Substitutions in a minibinder against UPF0235 protein SO_3356

The starting design is a 64-residue minibinder that lays two helices against loops and strands of its target, UPF0235 protein SO_3356. All structures and binding effects here are model predictions, and experiments might show something different.

Target sequence: MSAVIMQQGDLLLNLYIQPKASRDQIVGLHGDELKVAITAPPIDGKANAHLSKYLAKAFKVPKSDVHILKGELGRHKQVRINAPKSVPAEISALLE

Starting binder sequence: SIREAIIRRMEEAREEMADTRRDLRRAIEAGGADNEPEVQTLGEDLRRLSRLYRFLMAMLAAQQ

In silico complex, binder last:
């Protein structure tokens, strides 16, 4: 399983989420997943909303173009980014 | 349906609890001070998911 997969102009991300972090950050590989730290707690769905907002900013897309496909309740999430206008350096390095 | 939605959420919670147990085991085996906060927060996650699962079971029973 790859942490980042390009699919016809979209990116599919396999993430490991670290909640309650000191800052939002795309950290790097965590096994076969991309570790993403977020400041939000894991309660009340706030982590998912915060994650989507952070990723939308990082990839320069509207929040509506960030889709949590799997793992809504847990730390192992699959997220699709539609047609990202920018790719963070940590992720572009994984694509080669 | 409401019943089907509850069942799907319960299955998701059970799967996430299994993932959380595996993550917790790996964090404990890795050890060290850098993993202590992760071990604590994974424990919190597991307890939260367990409470959610029990709540969903009660909701499903009420759907009779």
């Amino acid at each position: 399983m790859s942490a980042v997969i390009m699919q016809q102009g979209d990116l599919l991300l396999n993430l490991y989420i670290q909640p309650k972090a000191s800052r939002d950050q795309i950290v790097g590989l965590h096994g076969d997943e991309l570790k993403v730290a977020i400041t939000a707690p894991p309660i009340d769905g706030k982590a998912n909303a915060h994650l989507s907002k952070y990723l939308a900013k990082a990839f320069k897309v509207p929040k509506s173009d960030v889709h949590i496909l799997k793992g809504e309740l847990g730390r192992h999430k699959q997220v699709r980014i539609n047609a990202p206008k920018s790719v963070p350096a940590e992720i572009s390095a994984l694509l080669e | 349906s409401i019943r089907e939605a509850i069942i799907r959420r319960m299955e998701e919670a059970r799967e996430e609890m299994a993932d959380t147990r595996r993550d917790l085991r790996r964090a404990i085996e890795a050890g060290g001070a850098d993993n202590e906060p992760e071990v604590q927060t994974l424990g919190e996650d597991l307890r939260r998911l367990s409470r959610l699962y029990r709540f969903l079971m009660a909701m499903l029973a009420a759907q009779q």

On binder helix 1, R9 rests against target L73, E16 against target L73 and G74, and D23 against target H76, to which it also hydrogen bonds. On helix 2, E38 hydrogen bonds to target Y16, E44 forms a salt bridge with target K20, and L52 meets target L73. Binder T41, L42 and D45 hold target R75 by a hydrogen bond, packing and a salt bridge, respectively. Each round makes substitutions in the parent, the best binder design so far.

Does D19→Y + D45→Y bring about stronger binding than that of the starting design? No, predicted binding weakens. Binder D19, on helix 1, only grazed target H76, but D45 paired with target R75, a charge interaction that tyrosine cannot supply. That loss may matter, though the variant has no reliable pose to inspect.

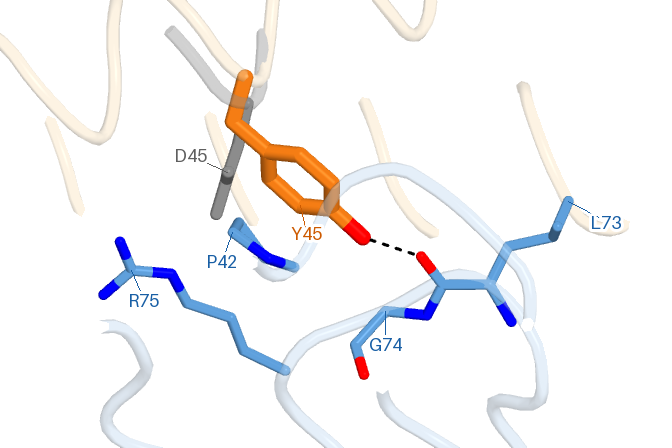
D45→Y near target P42, L73, G74 and R75, with the old side chain gray, the new one orange and target residues blue. In every panel, a dashed line is a polar contact in that particular model; the text counts only contacts that most of the models share.

True or false: the E16→R + D19→Q + L42→D variant binds less tightly than the parent. True, it is predicted to bind less tightly. The substitutions reverse a charge beside target L73 and G74, remove one near target H76, and replace the leucine against target R75 with a short acid. The new contacts are uncertain, so no single cause stands out.

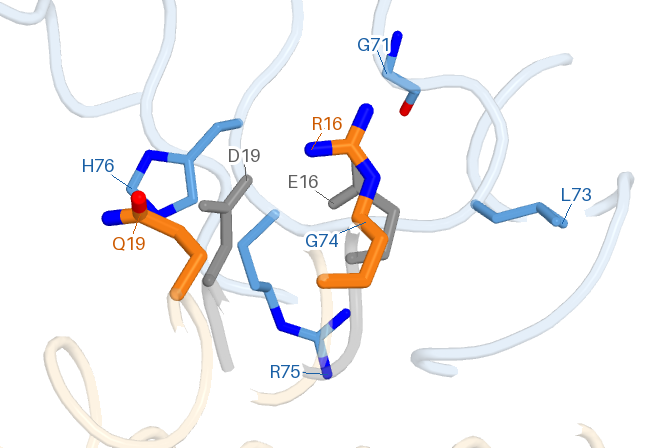
E16→R + D19→Q with target G71 and L73 through H76.

Does D23→E + R48→M weaken or strengthen the association with the target? It weakens it in the model, and the binder cannot be placed with confidence. Glutamate keeps the charge of binder D23 but adds a carbon, which could spoil the hydrogen bond to target H76. Binder R48, on helix 2, only brushed target P42, yet losing its charge may also count.

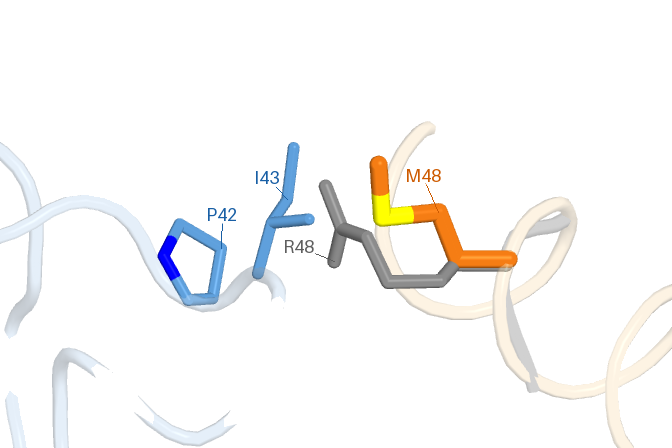
R48→M beside target P42 and I43, with the variant laid onto the parent's pose.

Is E16→L + D23→Q + L42→W deleterious to binding? Yes, it is computed to be deleterious. Leucine might seem a natural partner for target L73, but it arrives with a longer, neutral side chain at target H76 and a bulky ring where binder L42 met target R75. Without a dependable pose, their effects remain unresolved.

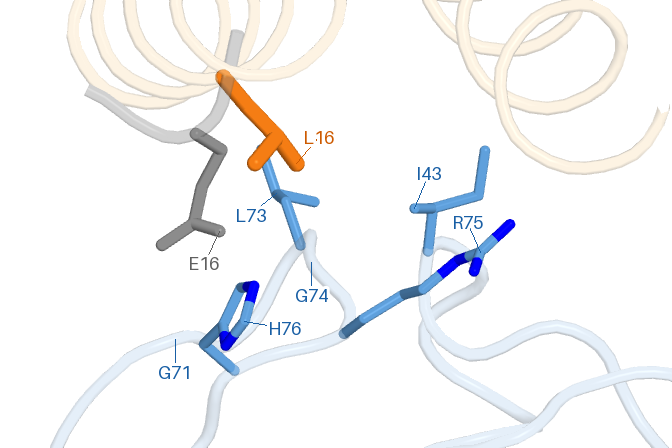
E16→L among target I43, G71 and L73 through H76.

If A13→L + D45→N were the only difference from the parent, would binding remain the same? No, it would be expected to decrease. Asparagine keeps roughly the shape of binder D45 but lacks the charge that paired with target R75. Leucine also adds bulk on helix 1, where A13 just reached target L73. Either could explain why no clear pose emerges.

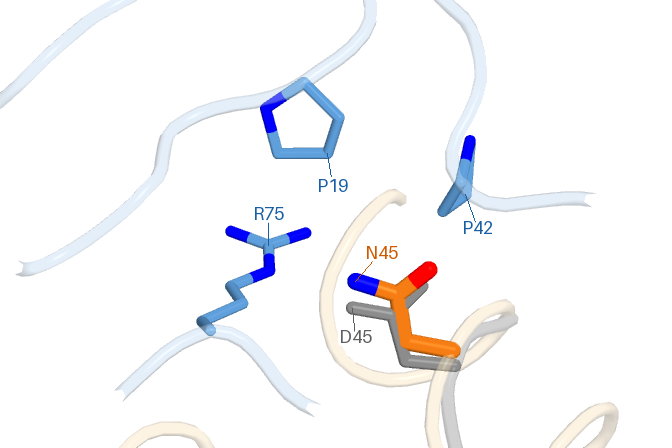
D45→N near target P19, P42 and R75, superimposed on the parent's pose.

Does E16→T + D23→I + T41→E produce stronger binding than the parent's? No, modelled binding weakens. Isoleucine cannot reproduce the side-chain hydrogen bond from binder D23 to target H76. Glutamate could in principle pair with target R75, the partner of binder T41, but the placement is too uncertain to show this.

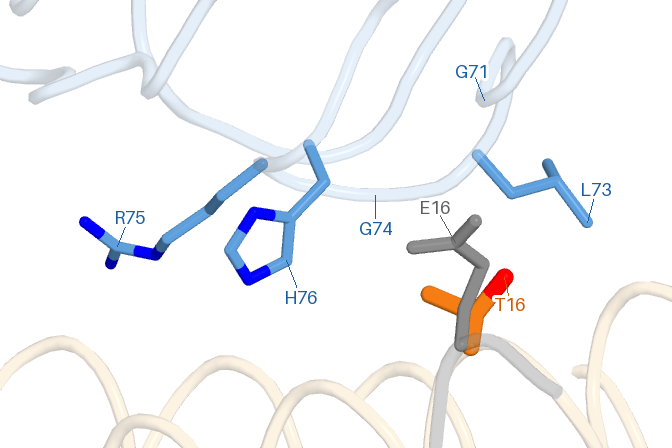
E16→T alongside target G71 and L73 through H76.

True or false: A13→L + E16→Q + E38→Y loosens the binder's hold on the target. True, the predicted hold is looser. Both helix 1 substitutions alter the surface facing target L73, while a large ring replaces the carboxylate that hydrogen bonded to target Y16. Crowding is plausible, but there are no trustworthy new contacts to confirm it.

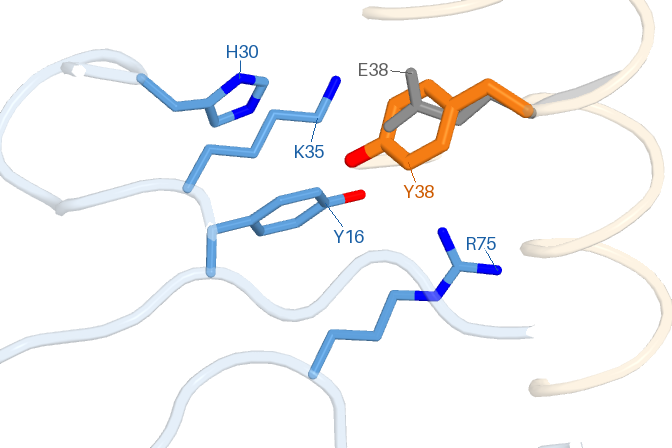
E38→Y with target Y16, H30, K35 and R75, overlaid on the parent's pose.

Does D23→Q + L42→F weaken or strengthen the association? It weakens the computed association, so the starting design is still the parent. Glutamine changes the reach and charge of the side chain at target H76, and phenylalanine needs more room than the leucine against target R75. Either may fit poorly, although the variant's position is unresolved.

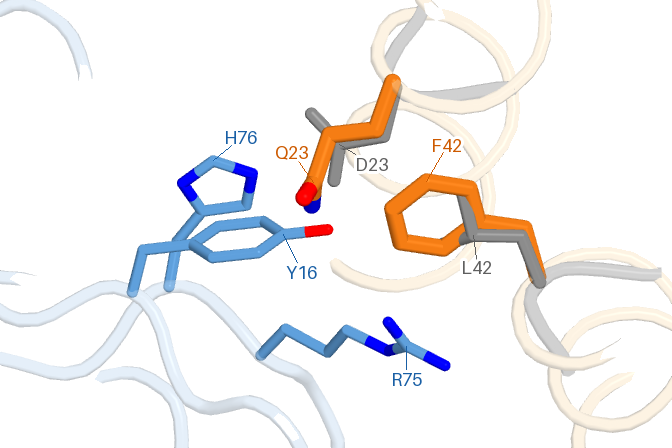
D23→Q + L42→F with target Y16, R75 and H76, placed in the parent's pose.

Is E16→A + E36→R + P37→A deleterious to binding? No, it is predicted to be highly advantageous, and this variant becomes the parent. Binder A16 still lies against target L73 but gives up G74, while binder positions 36 and 37 make no lasting target contact before or after. The contacts alone do not explain the gain. Removing an acid beside a hydrophobic leucine may help, as may replacing a proline in helix 2, but this round cannot divide the credit.

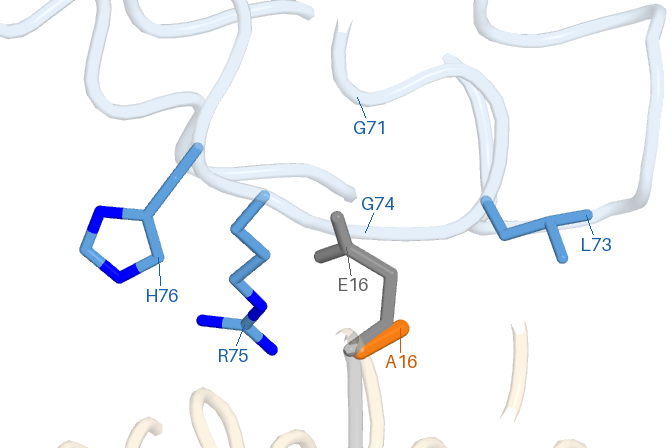
E16→A facing target G71 and L73 through H76.

If D19→A + E38→Q + R48→L were the only difference from this new parent, would binding stay the same? No, predicted binding would fall sharply. Binder D19 now rests against target H76, which alanine hardly reaches. Binder Q38 only skims target Y16, where E38 made a hydrogen bond, and L48 loses the light touch of R48 on target P42. These losses probably add up.

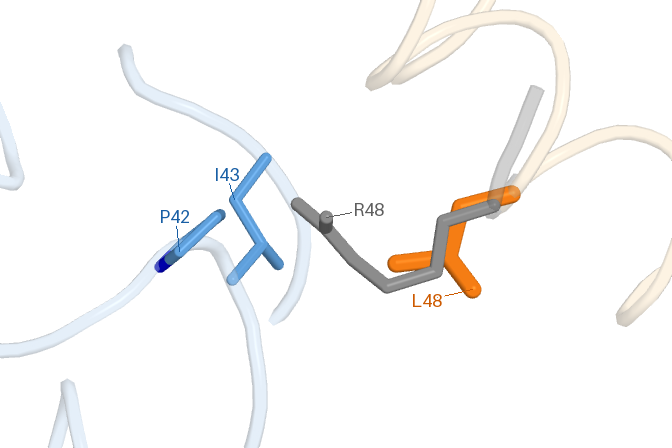
R48→L near target P42 and I43.

Does E12→Q + T20→A bring about stronger binding than the parent's? Yes, stronger binding is predicted, and both helix 1 substitutions are carried forward. Binder E12 scarcely reached target L73, whereas Q12 settles against it, perhaps because a neutral amide suits that nonpolar side chain better than an acid does. Binder position 20 has no steady target contact either way, though alanine may contribute by favoring the helix.

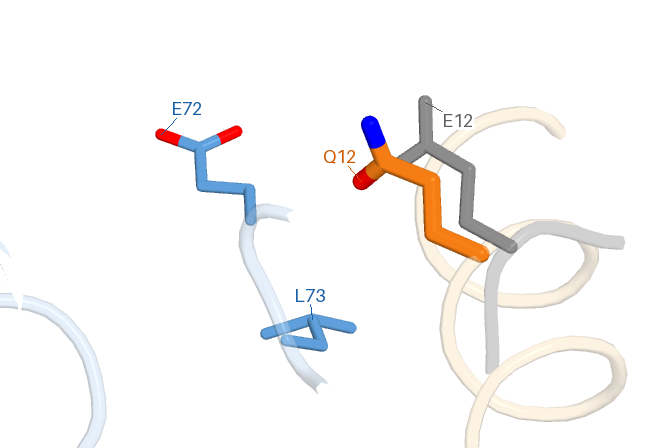
E12→Q beside target E72 and L73.

True or false: the D19→Y + E38→W + L42→E variant binds less tightly than the parent. True, and by a wide margin in the model. Binder Y19 still meets target H76, and W38 keeps a hydrogen bond to target Y16. Binder E42 also bonds to Y16, abandoning the leucine's packing against target R75. Elsewhere, binder T41 loses its hydrogen bond to target R75 and binder E44 its salt bridge to target K20, suggesting a wider disturbance of helix 2.

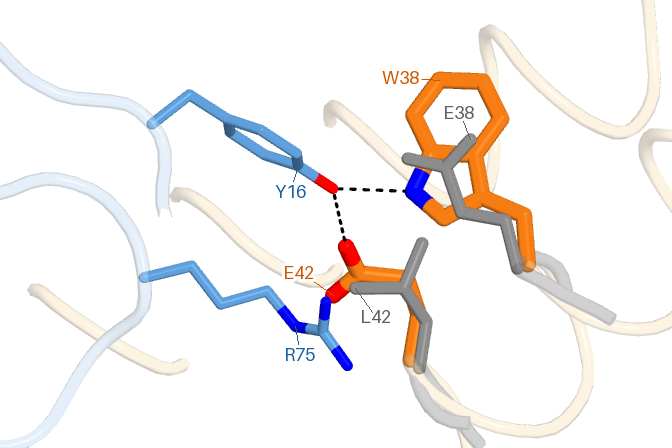
L42→E + E38→W with target Y16 and R75.

Does R9→K + E29→Q + T41→S weaken or strengthen the association? It does neither appreciably in the prediction, so the parent stays. In this parent, binder R9 forms a salt bridge with target E72 and leans on target L73, and lysine does both too. Serine retains the hydroxyl that bonds to target R75. Binder position 29, on helix 1, has no regular target partner in either form.

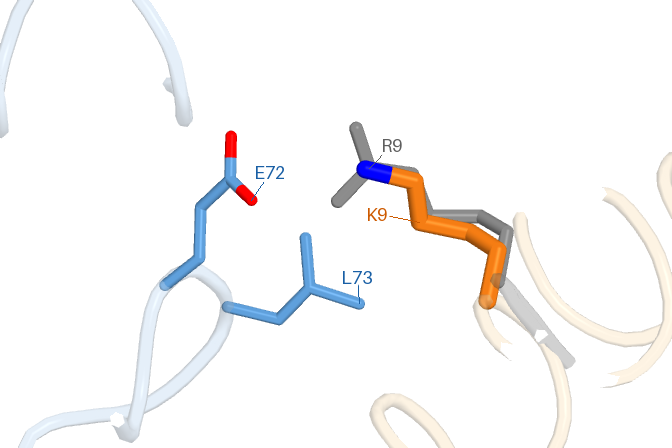
R9→K next to target E72 and L73.

Is D23→L + E44→A + L52→N deleterious to binding? Yes, it is predicted to be severely deleterious, and no convincing pose remains. The substitutions remove the groups that hydrogen bonded to target H76 and paired with target K20, and put a polar amide where leucine met target L73. Each is a plausible chemical mismatch.

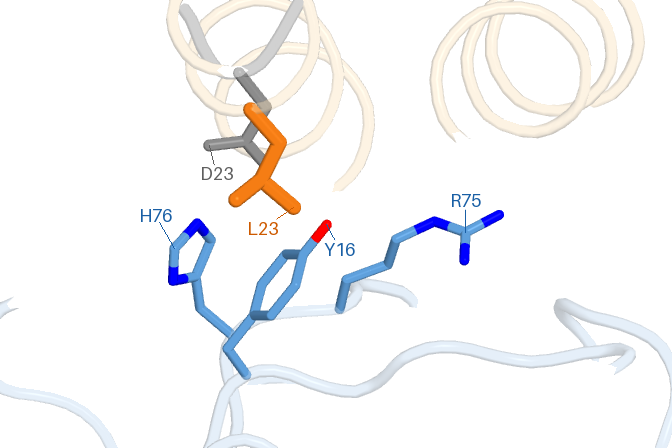
D23→L with target Y16, R75 and H76.

If only A13→L + A16→I + D23→V separated a variant from the parent, would binding be unchanged? No, a large decrease is expected. Larger side chains replace the alanines bordering target L73 and may crowd that loop, while valine offers no side-chain hydrogen bond to target H76. These remain inferences, since the variant cannot be reliably positioned.

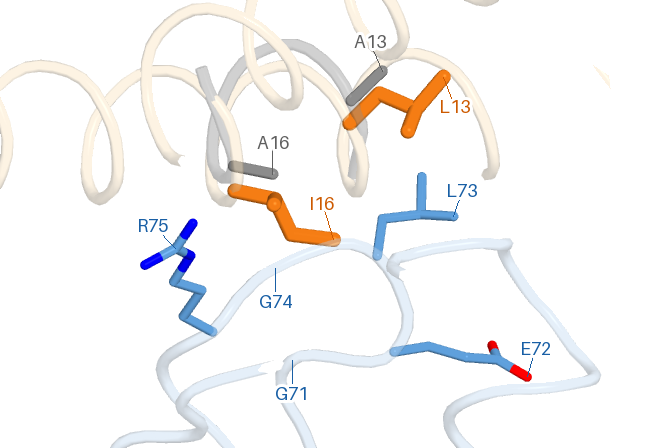
A16→I + A13→L against target G71 through R75, laid onto the parent's pose.

Does D19→E + T41→S make binding stronger? No, computed binding roughly matches that of the parent, which is kept. Binder E19 lies against target H76 as D19 did, and S41 again preserves the hydrogen bond to target R75. Both positions appear to tolerate a small change in size when the functional group is retained.

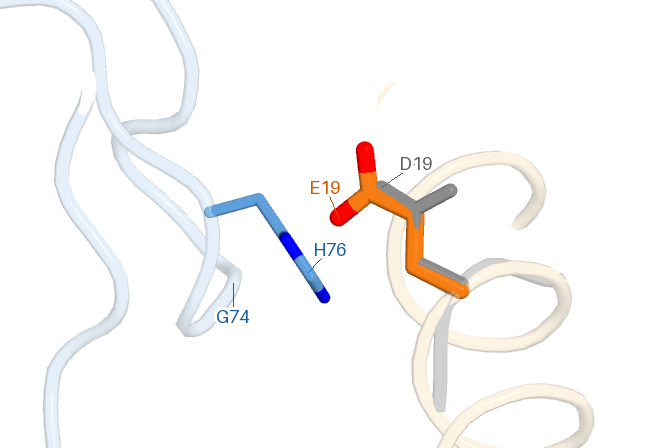
D19→E near target G74 and H76.

True or false: the R9→K + A27→L variant binds less tightly than the parent. False, predicted binding is roughly equal, and neither substitution is adopted. Lysine again reproduces the arginine's contacts with target E72 and L73. Binder position 27, on helix 1, makes no consistent target contact as alanine or leucine, which may be why the extra bulk matters little.

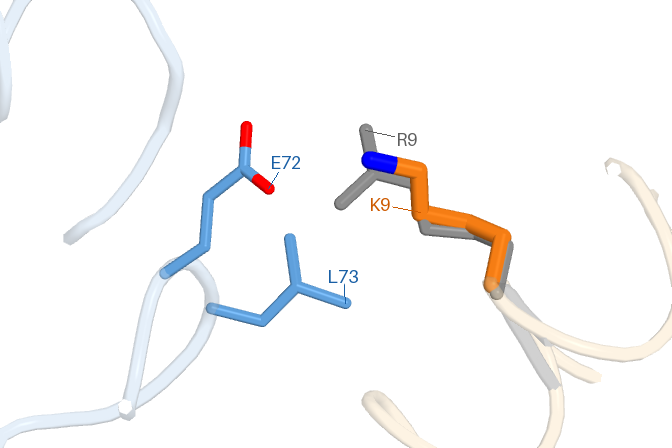
R9→K with target E72 and L73.

Does D23→G + E38→L weaken or strengthen the association? It greatly weakens the modelled association and leaves the pose in doubt. Neither new residue can make the side-chain hydrogen bonds that tied helix 1 to target H76 and helix 2 to target Y16. Glycine may also loosen its helix.

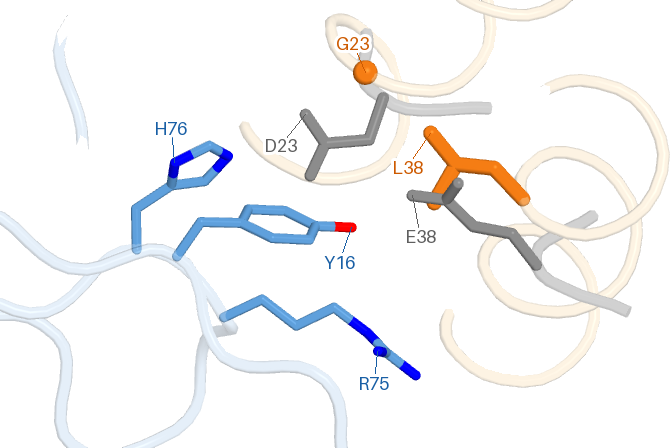
E38→L + D23→G with target Y16, R75 and H76.

The best design overall carries E12→Q + E16→A + T20→A + E36→R + P37→A and is predicted to bind far better than the start, through a confidently modelled interface. Unchanged residues gain contacts too: binder R48 now lies against target P42, hydrogen bonds to its backbone and forms a salt bridge with target D44.

Final binder sequence: SIREAIIRRMEQAREAMADARRDLRRAIEAGGADNRAEVQTLGEDLRRLSRLYRFLMAMLAAQQ

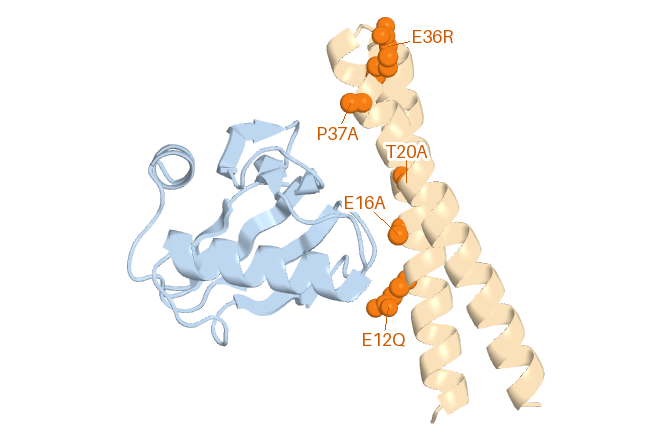
The whole final complex, with the target pale blue, the binder pale orange and side chains that differ from the start as orange spheres.

Around target L73, the predictions favor an uncharged binder surface made of Q12, a small A16 and a hydrophobic L52, with arginine or lysine at position 9 reaching target E72. At target H76 they favor binder D23 and either acid at position 19. Target R75 is best served by a hydroxyl at binder position 41, leucine at 42 and aspartate at 45. Binder E38, E44 and R48 complete the interface with polar contacts to target Y16, K20 and D44, respectively.

The predictions discourage bulky side chains at binder positions 13 and 16, aromatic or acidic ones at 42, and loss of the acids at 38 and 45. Every variant that replaces binder D23 fares worse, even with glutamate. Because substitutions always come in groups, these preferences are inferred from combinations, and binder A20, R36 and A37 are worth retaining with their partners despite making no steady contact with the target.